Target, the CheY-P phosphatase CheX from Kurthia: MSISNQVTTLLNGSIYAFKEILPNLVDVKQPSTFTDHHIFLSYSVLVGMVGDFKGRIILDADQPFFEKLCQTLYGFQLEGDLLESFVGEFGNMVAGKLCSYSSEQQIHLDITPPTVMIGQTQIPNSPPTFSLPITINEVGSLNVLLTIEN

Starting binder, a nanobody: EVQLVESGGGLVQPGRSLTLSCAASGFTSRVILEGWYRQAPGKQRELVAAIFLGSPIYADSVKGRFTISRDNAKNSIYLQMNSLRPEDTALYYCAIVEASGYRSSDYSLKNYWGQGTQVTVSS

This is the structural model for those sequences.
Amino acid sequence: MSISNQVTTLLNGSIYAFKEILPNLVDVKQPSTFTDHHIFLSYSVLVGMVGDFKGRIILDADQPFFEKLCQTLYGFQLEGDLLESFVGEFGNMVAGKLCSYSSEQQIHLDITPPTVMIGQTQIPNSPPTFSLPITINEVGSLNVLLTIEN
Amino acid sequence: EVQLVESGGGLVQPGRSLTLSCAASGFTSRVILEGWYRQAPGKQRELVAAIFLGSPIYADSVKGRFTISRDNAKNSIYLQMNSLRPEDTALYYCAIVEASGYRSSDYSLKNYWGQGTQVTVSS
């Protein structure tokens, strides 16, 4: 499988996932290559993907974004440890829908348990990494960071 | 087959109590949200109480008066409603969000709603 097909799968799968979870609310911006040596995160969740290829998805935003997201999805706001648990579950939702999309394309991926990262966090960039900015109506903006591993 | 069976609604006087129940069967996967929403005539549906990721959540308007609980043996969710007020008058819906298959290609996230049980608080 070409790296171009892997990139297309992750990008289109991510778009599919957000539109499925949040129908009629999603505005997807132009993706770009992320070239910095380090990735700086505020409030984020990382989910690994394994199978026909290896990759990862990071959903990065701020705390108000995730609070408003929970309000939009379920009708209540969270904070503290329960907000962290919600963000982990949202990572599962997005990555799971991405894997369902990839399966329709005959590409079989499984996800790893989510890792929630809070506060000003710095991780190394392992190119290639792509940035997919997404705006969700009445929630705010997040950045989706997609990495192909190999 | 997934089934939600609600009961316990009715007509009561202000200050009285009711217990709503939701018998939930047919779920084979992880339940991430289970609880109660309500909708009064001319108003939007709102949260009443839920168990979300294992923790109880209450709307501000019902805190201290309503209690949500779960009986795992009966696969049932209960809403104890005390000190009922006319503004609690609404159609009460049992709601469940199930997450399944998230580590495989058959991932599914499904929302289930009951038919609703009417609660009317009237003097």
């Amino acid at each position: 499988m070409s790296i171009s097909n892997q990139v297309t799968t992750l990008l289109n799968g991510s778009i599919y996932a957000f539109k499925e979870i949040l129908p009629n609310l999603v505005d997807v911006k132009q993706p770009s290559t992320f070239t910095d040596h380090h990735i700086f995160l505020s409030y984020s969740v990382l989910v690994g993907m394994v199978g026909d290829f290896k990759g990862r998805i990071i959903l990065d935003a701020d705390q108000p974004f995730f609070e408003k997201l929970c309000q939009t999805l379920y009708g209540f706001q969270l904070e503290g440890d329960l907000l962290e648990s919600f963000v982990g579950e949202f990572g599962n939702m997005v990555a799971g829908k991405l894997c369902s999309y990839s399966s329709e394309q005959q590409i079989h991926l499984d996800i790893t348990p989510p890792t929630v990262m809070i506060g000003q966090t710095q991780i190394p960039n392992s190119p290639p990494t792509f940035s997919l900015p997404i705006t969700i109506n009445e929630v705010g903006s997040l950045n989706v960071l997609l990495t192909i591993e190999n | 087959e997934v089934q939600l069976v609600e009961s316990g609604g009715g007509l009561v006087q202000p200050g009285r109590s009711l217990t709503l129940s939701c018998a939930a069967s047919g779920f084979t996967s992880r339940v991430i949200l289970e609880g109660w929403y309500r909708q009064a005539p001319g108003k939007q549906r709102e949260l009443v109480a839920a168990i979300f990721l294992g923790s109880p959540i209450y709307a501000d308007s019902v805190k201290g008066r309503f209690t949500i609980s779960r009986d795992n043996a009966k696969n049932s969710i209960y809403l104890q409603m005390n000190s009922l007020r006319p503004e609690d008058t609404a159609l009460y819906y049992c709601a469940i969000v199930e997450a399944s298959g998230y580590r495989s290609s058959d991932y599914s996230l499904k929302n289930y709603w009951g038919q609703g049980t009417q609660v009317t608080v009237s003097s």

The site is largely helical. Target Tyr74, Phe76, Leu78, Leu82 and Phe86 form a hydrophobic patch around binder Phe52. Nearby, target Glu89 makes a salt bridge with binder Arg30, while the CDR3 loop lies across target Asn92, Met93, Gly96 and Lys97.

All structures and binding outcomes here are computed, not measured. Each round mutates the parent, the best design so far. Numbering is sequential along each chain, and residues are the binder's unless marked as the target's.

## Round 1

Do Leu53 to Tyr and Tyr102 to His hurt or help binding? They are predicted to hurt. In CDR2, Tyr53 gains a hydrogen bond to target Glu89 but loses leucine's contact with target Phe86. In CDR3, the smaller His102 only grazes target Asn92, where tyrosine packed. Lost packing may outweigh the polar gain.

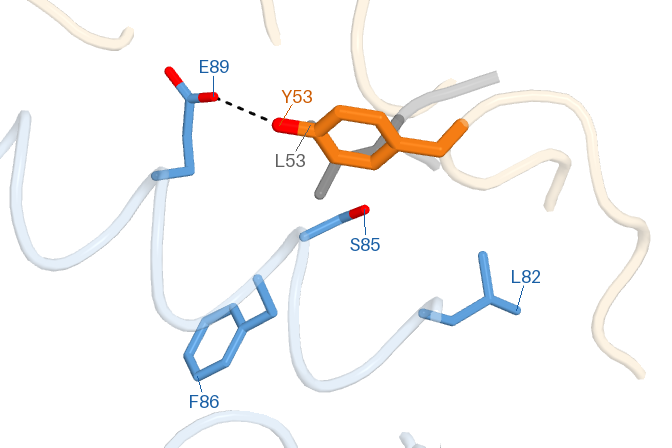
Leu53 to Tyr near target Ser85, Phe86 and Glu89, with the old side chain gray, the new orange and the target blue. Only one of the repeated predictions is pictured each time, with dashes for its possible hydrogen bonds; a bond that most other predictions lack is treated as absent in the text.

## Round 2

Should Leu53 to Val and Ile57 to Arg worry us? Yes, predicted binding worsens sharply. The shorter Val53 loses target Ser85 and Phe86, while Arg57 keeps target Phe76 and Leu78 but loses Leu82. Thinner CDR2 packing and a charge beside the hydrophobic patch are both plausible causes.

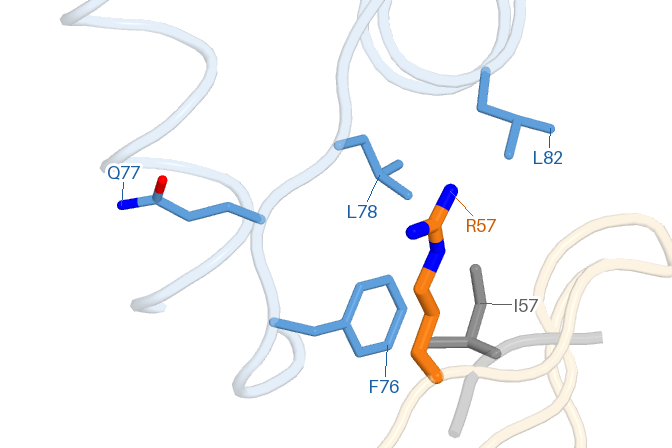
Ile57 to Arg near target Phe76, Leu78 and Leu82.

## Round 3

Would Phe52 to Tyr and Asp106 to Gln help or hurt the interaction? They help in the model, and this becomes the parent. Tyr52 in CDR2 meets the same hydrophobic patch as phenylalanine, and position 106 in CDR3 has no stable contact before or after. The contacts do not explain the gain.

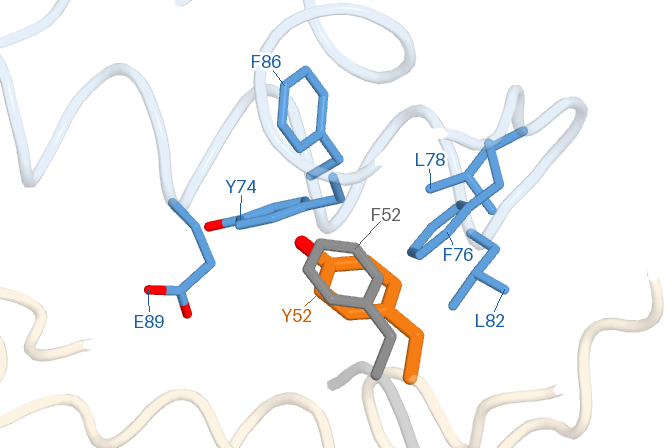
Phe52 to Tyr near target Tyr74, Phe76 and Phe86.

## Round 4

How do Tyr52 to Arg and Ser105 to Tyr look for binding? Very poor: predicted binding falls steeply, with no reliable pose. The mutations put a charge where a ring met the hydrophobic patch and replace a CDR3 serine that hydrogen-bonds to target Ser100 and Asp110. Burying that charge is probably costly.

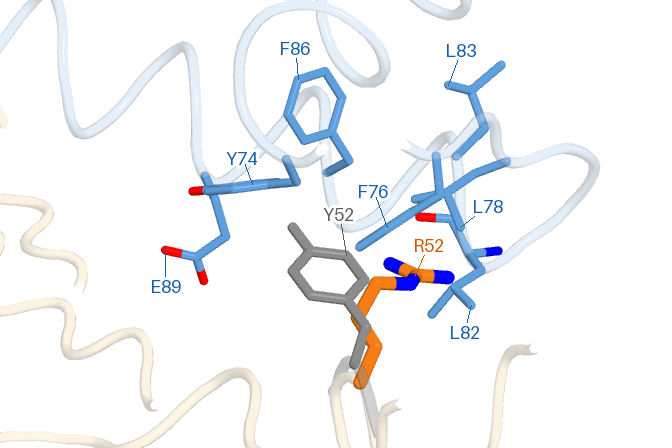
Tyr52 to Arg, overlaid on the parent's pose, near target Tyr74, Phe76 and Phe86.

## Round 5

Is the variant with Tyr52 to Val and Val97 to Phe stronger or weaker than the parent? Much weaker, the model predicts, and its placement is uncertain. Valine may be too short to span the patch, while phenylalanine may crowd a CDR3 position that only brushed target Tyr74.

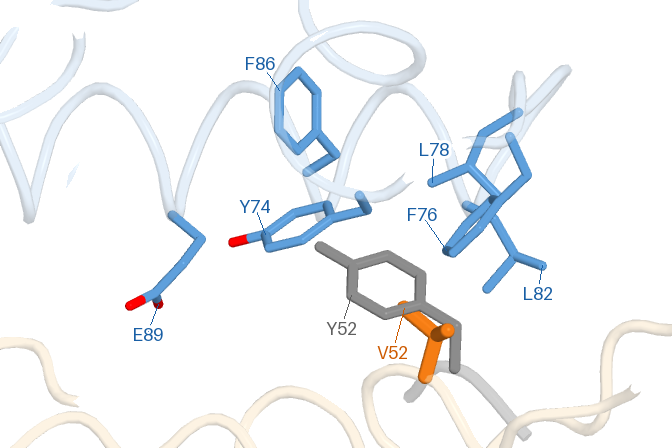
Tyr52 to Val near target Tyr74, Phe76 and Phe86.

## Round 6

How would Tyr52 to Phe and Tyr102 to Arg change engagement? They weaken predicted engagement. Phe52 keeps the ring's partners, but Arg102 loses tyrosine's light touch on target Glu89 and Asn92, and neighbouring Arg103 leaves target Pro113. Either mutation could be responsible.

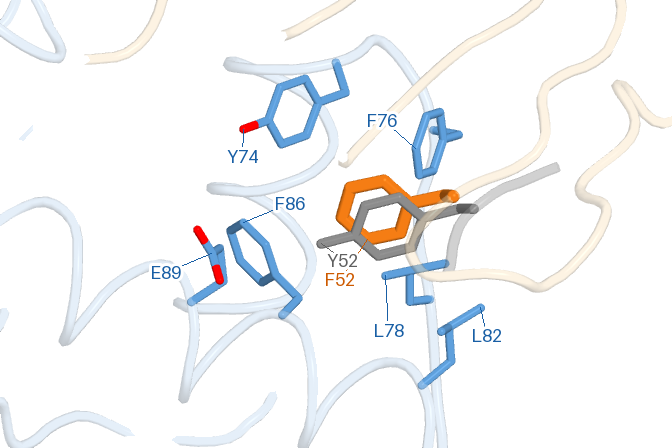
Tyr52 to Phe near target Phe76, Leu82 and Phe86.

## Round 7

Do Ser105 to Asp and Tyr107 to Thr, both in CDR3, hurt or help? Neither, by prediction, so the parent stays. Asp105 loses serine's hydrogen bonds. The pose shifts, and Thr107 trades target Glu89, Asn92 and Met93 for target Gly96 and a hydrogen bond to Ser100, which may compensate.

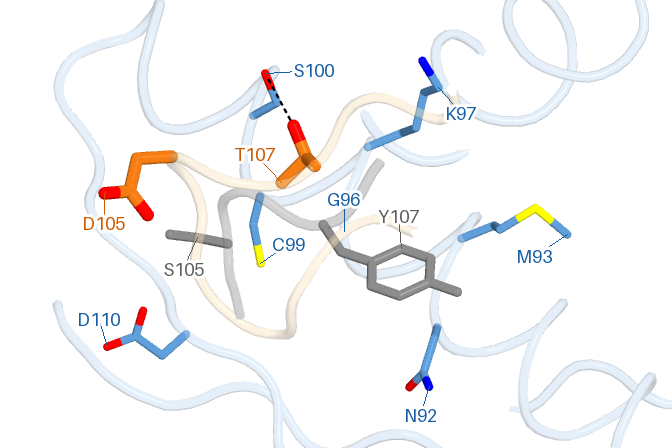
Tyr107 to Thr and Ser105 to Asp near target Met93, Ser100 and Asp110.

## Round 8

Are Val31 to Ile and Tyr102 to Arg cause for concern? No, modelled binding holds. Position 31 in CDR1 has no lasting contact either way, and Arg102 again gives up only faint ones. This points toward Phe52 as the cost in round 6, without isolating it.

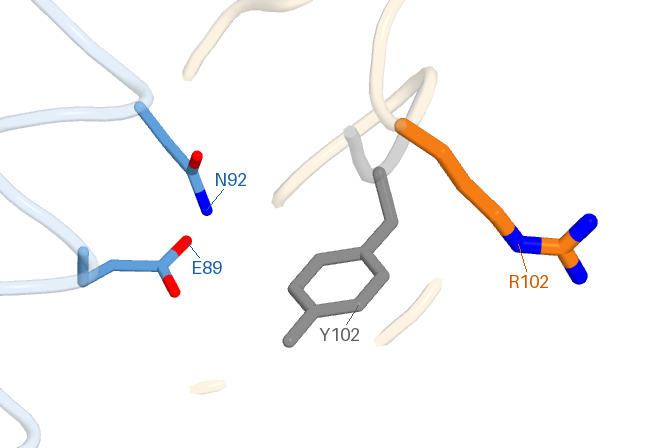
Tyr102 to Arg near target Glu89 and Asn92.

## Round 9

Would Arg30 to Thr and Ser55 to Asn help or hurt? Neither, really, in the prediction. Asn55 in CDR2 rests on target Leu82 as serine did. Thr30 in CDR1 loses the salt bridge to target Glu89, but Tyr102 gains a hydrogen bond to that glutamate, perhaps standing in.

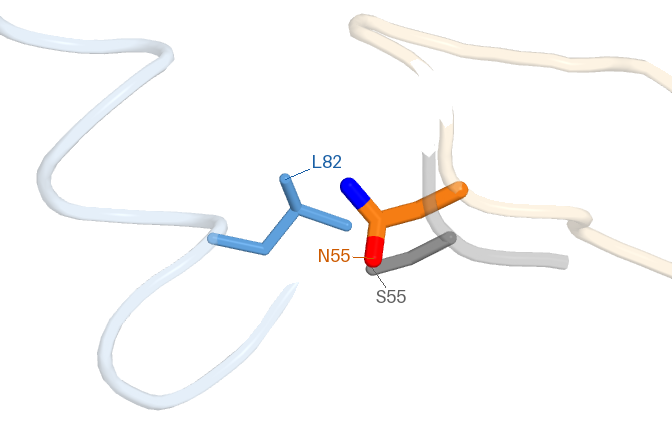
Ser55 to Asn beside target Leu82.

## Round 10

How do Ser105 to Lys and Tyr107 to Gly look? Unremarkable, with computed binding about level. Lys105 loses serine's hydrogen bonds and just skims target Ser100. Gly107 gives up the tyrosine's contacts but makes a backbone hydrogen bond to target Lys97. Neither original side chain seems essential.

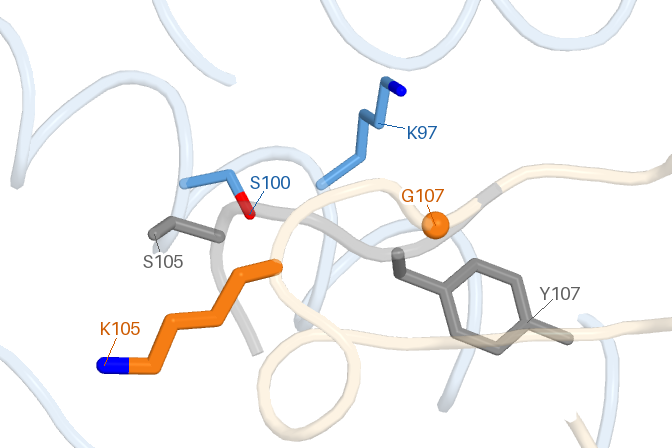
Tyr107 to Gly and Ser105 to Lys near target Lys97 and Ser100, with the parent overlaid on the new pose.

## Round 11

Do Tyr52 to Arg and Leu53 to Gln make a stronger or weaker binder? A far weaker one, by prediction, with no dependable pose. The parent's ring covers the patch and its leucine lies against target Leu82 and Ser85. Charged and polar replacements probably suit this greasy surface poorly.

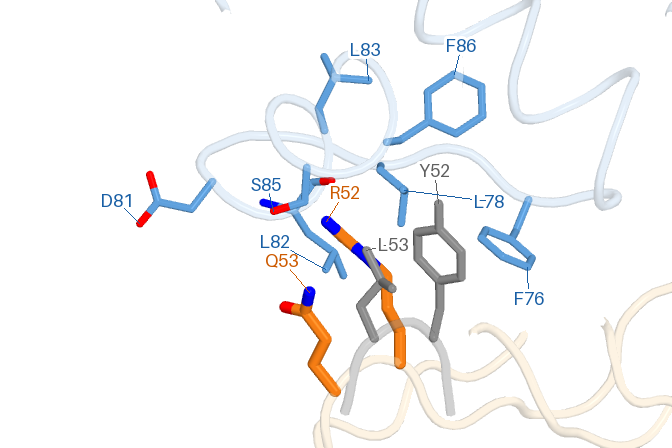
Tyr52 to Arg and Leu53 to Gln, overlaid on the parent's pose, near target Leu82, Ser85 and Phe86.

## Round 12

How would Arg103 to Tyr and Tyr107 to His change engagement? Predicted engagement stays about the same. In CDR3, Tyr103 keeps target Pro113 and Pro114 and adds Asn92, while His107 preserves tyrosine's packing and hydrogen bond to target Glu89. Losses elsewhere, including Arg30's salt bridge, may offset any gain.

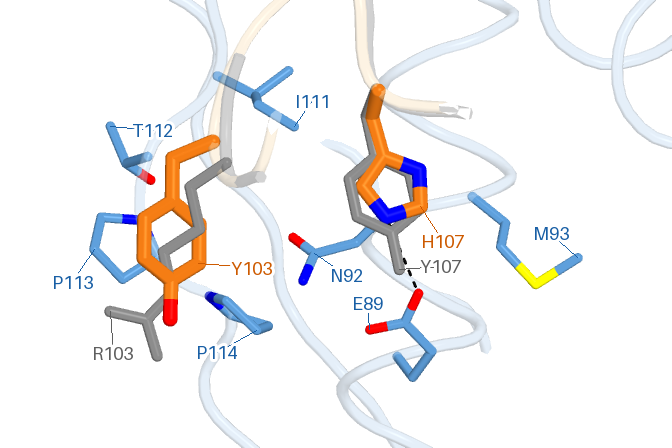
Arg103 to Tyr and Tyr107 to His near target Glu89, Asn92 and Pro113.

## Round 13

Do Arg30 to Glu and Ile32 to Phe, both in CDR1, hurt or help? They hurt predicted binding badly, leaving the pose unresolved. Glu30 may repel target Glu89, arginine's former partner, and Phe32 may not fit where isoleucine grazed target Tyr74. Round 9 suggests that merely losing the salt bridge would not do this.

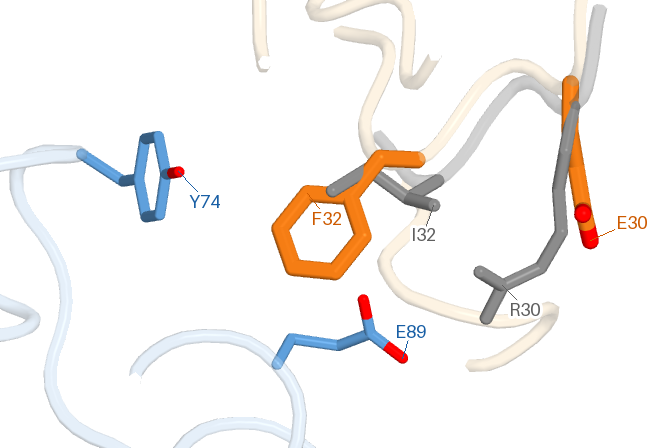
Ile32 to Phe and Arg30 to Glu near target Tyr74 and Glu89.

## Round 14

Should we worry about Leu33 to Trp and Tyr107 to His? Yes, binding is expected to be far worse, and no trustworthy pose emerges. Leu33 in CDR1 nestles against target Tyr74 and Phe76, where tryptophan may be too bulky. His107, tolerated in round 12, is the less likely cause.

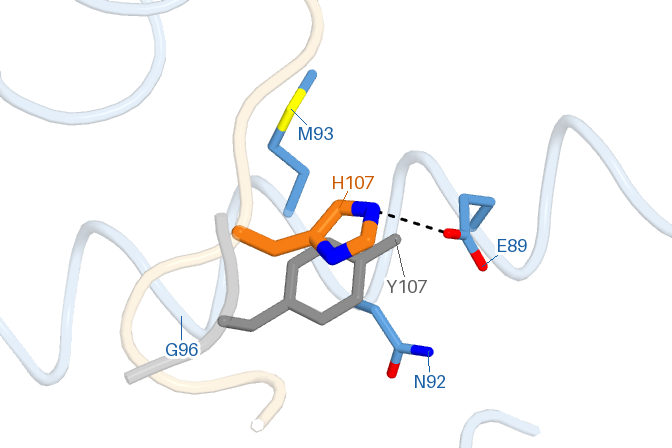
Tyr107 to His near target Glu89, Asn92 and Met93.

## Round 15

Would Ser104 to Arg and Leu109 to Ser, both in CDR3, help or hurt? They help predicted binding, giving a new parent. Position 104 moves its light contacts from target Gly96 and Ile111 to target Leu109 and Asp110, whose negative charge may attract arginine. Binder Ser109 exchanges packing against target Met93 for a backbone hydrogen bond to target Lys97. Either mutation could supply the gain.

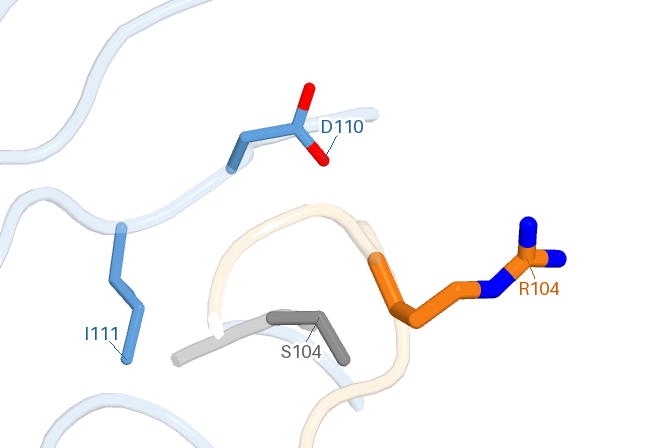
Ser104 to Arg near target Asp110 and Ile111.

## Round 16

How do Tyr52 to Phe and Ser109 to Thr look? About even in the model, so the parent stays. Phe52 keeps the patch. Thr109 loses the bond to target Lys97 and only brushes target Met93, but Arg104 gains packing against target Ile111 and Pro113, possibly compensating. Any benefit from Tyr52's hydroxyl remains uncertain.

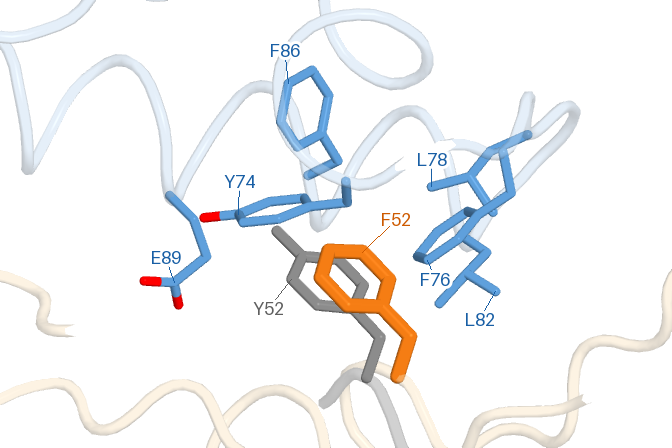
Tyr52 to Phe near target Tyr74, Phe76 and Phe86.

## What the predictions favor

The best design comes from round 15: EVQLVESGGGLVQPGRSLTLSCAASGFTSRVILEGWYRQAPGKQRELVAAIYLGSPIYADSVKGRFTISRDNAKNSIYLQMNSLRPEDTALYYCAIVEASGYRRSQYSSKNYWGQGTQVTVSS

It carries Phe52 to Tyr, Ser104 to Arg, Asp106 to Gln and Leu109 to Ser. It is predicted to bind far better than the start, with a confidently modelled interface.

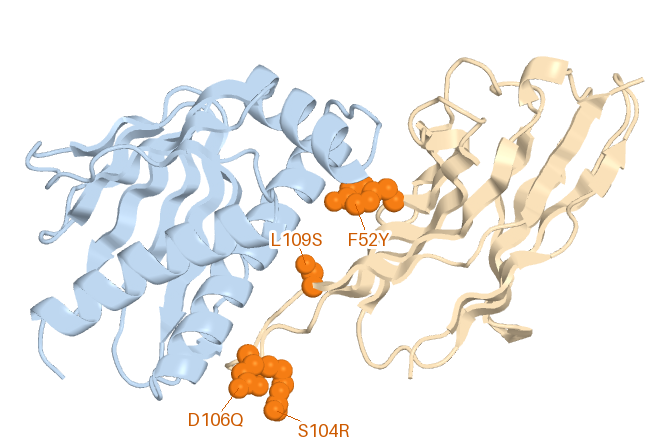
The final complex, with the target pale blue, the binder pale orange and the mutated side chains as orange spheres.

The predictions favor an aromatic ring at position 52 on the target's hydrophobic patch, surrounded by aliphatic Leu33, Leu53, Ile57 and framework Leu47. Framework Tyr37 adds a hydrogen bond to the backbone of target Tyr74. In CDR3, they favor Arg104 together with Ser109, near target Asp110 and Lys97, while positions 105 and 107 tolerate varied side chains.

Because the mutations come in pairs, individual warnings are inferences. The predictions argue against a charged or small residue at 52, a shorter or polar one at 53, charge at 57, added bulk at 32, 33 or 97, and an acid at 30 facing target Glu89.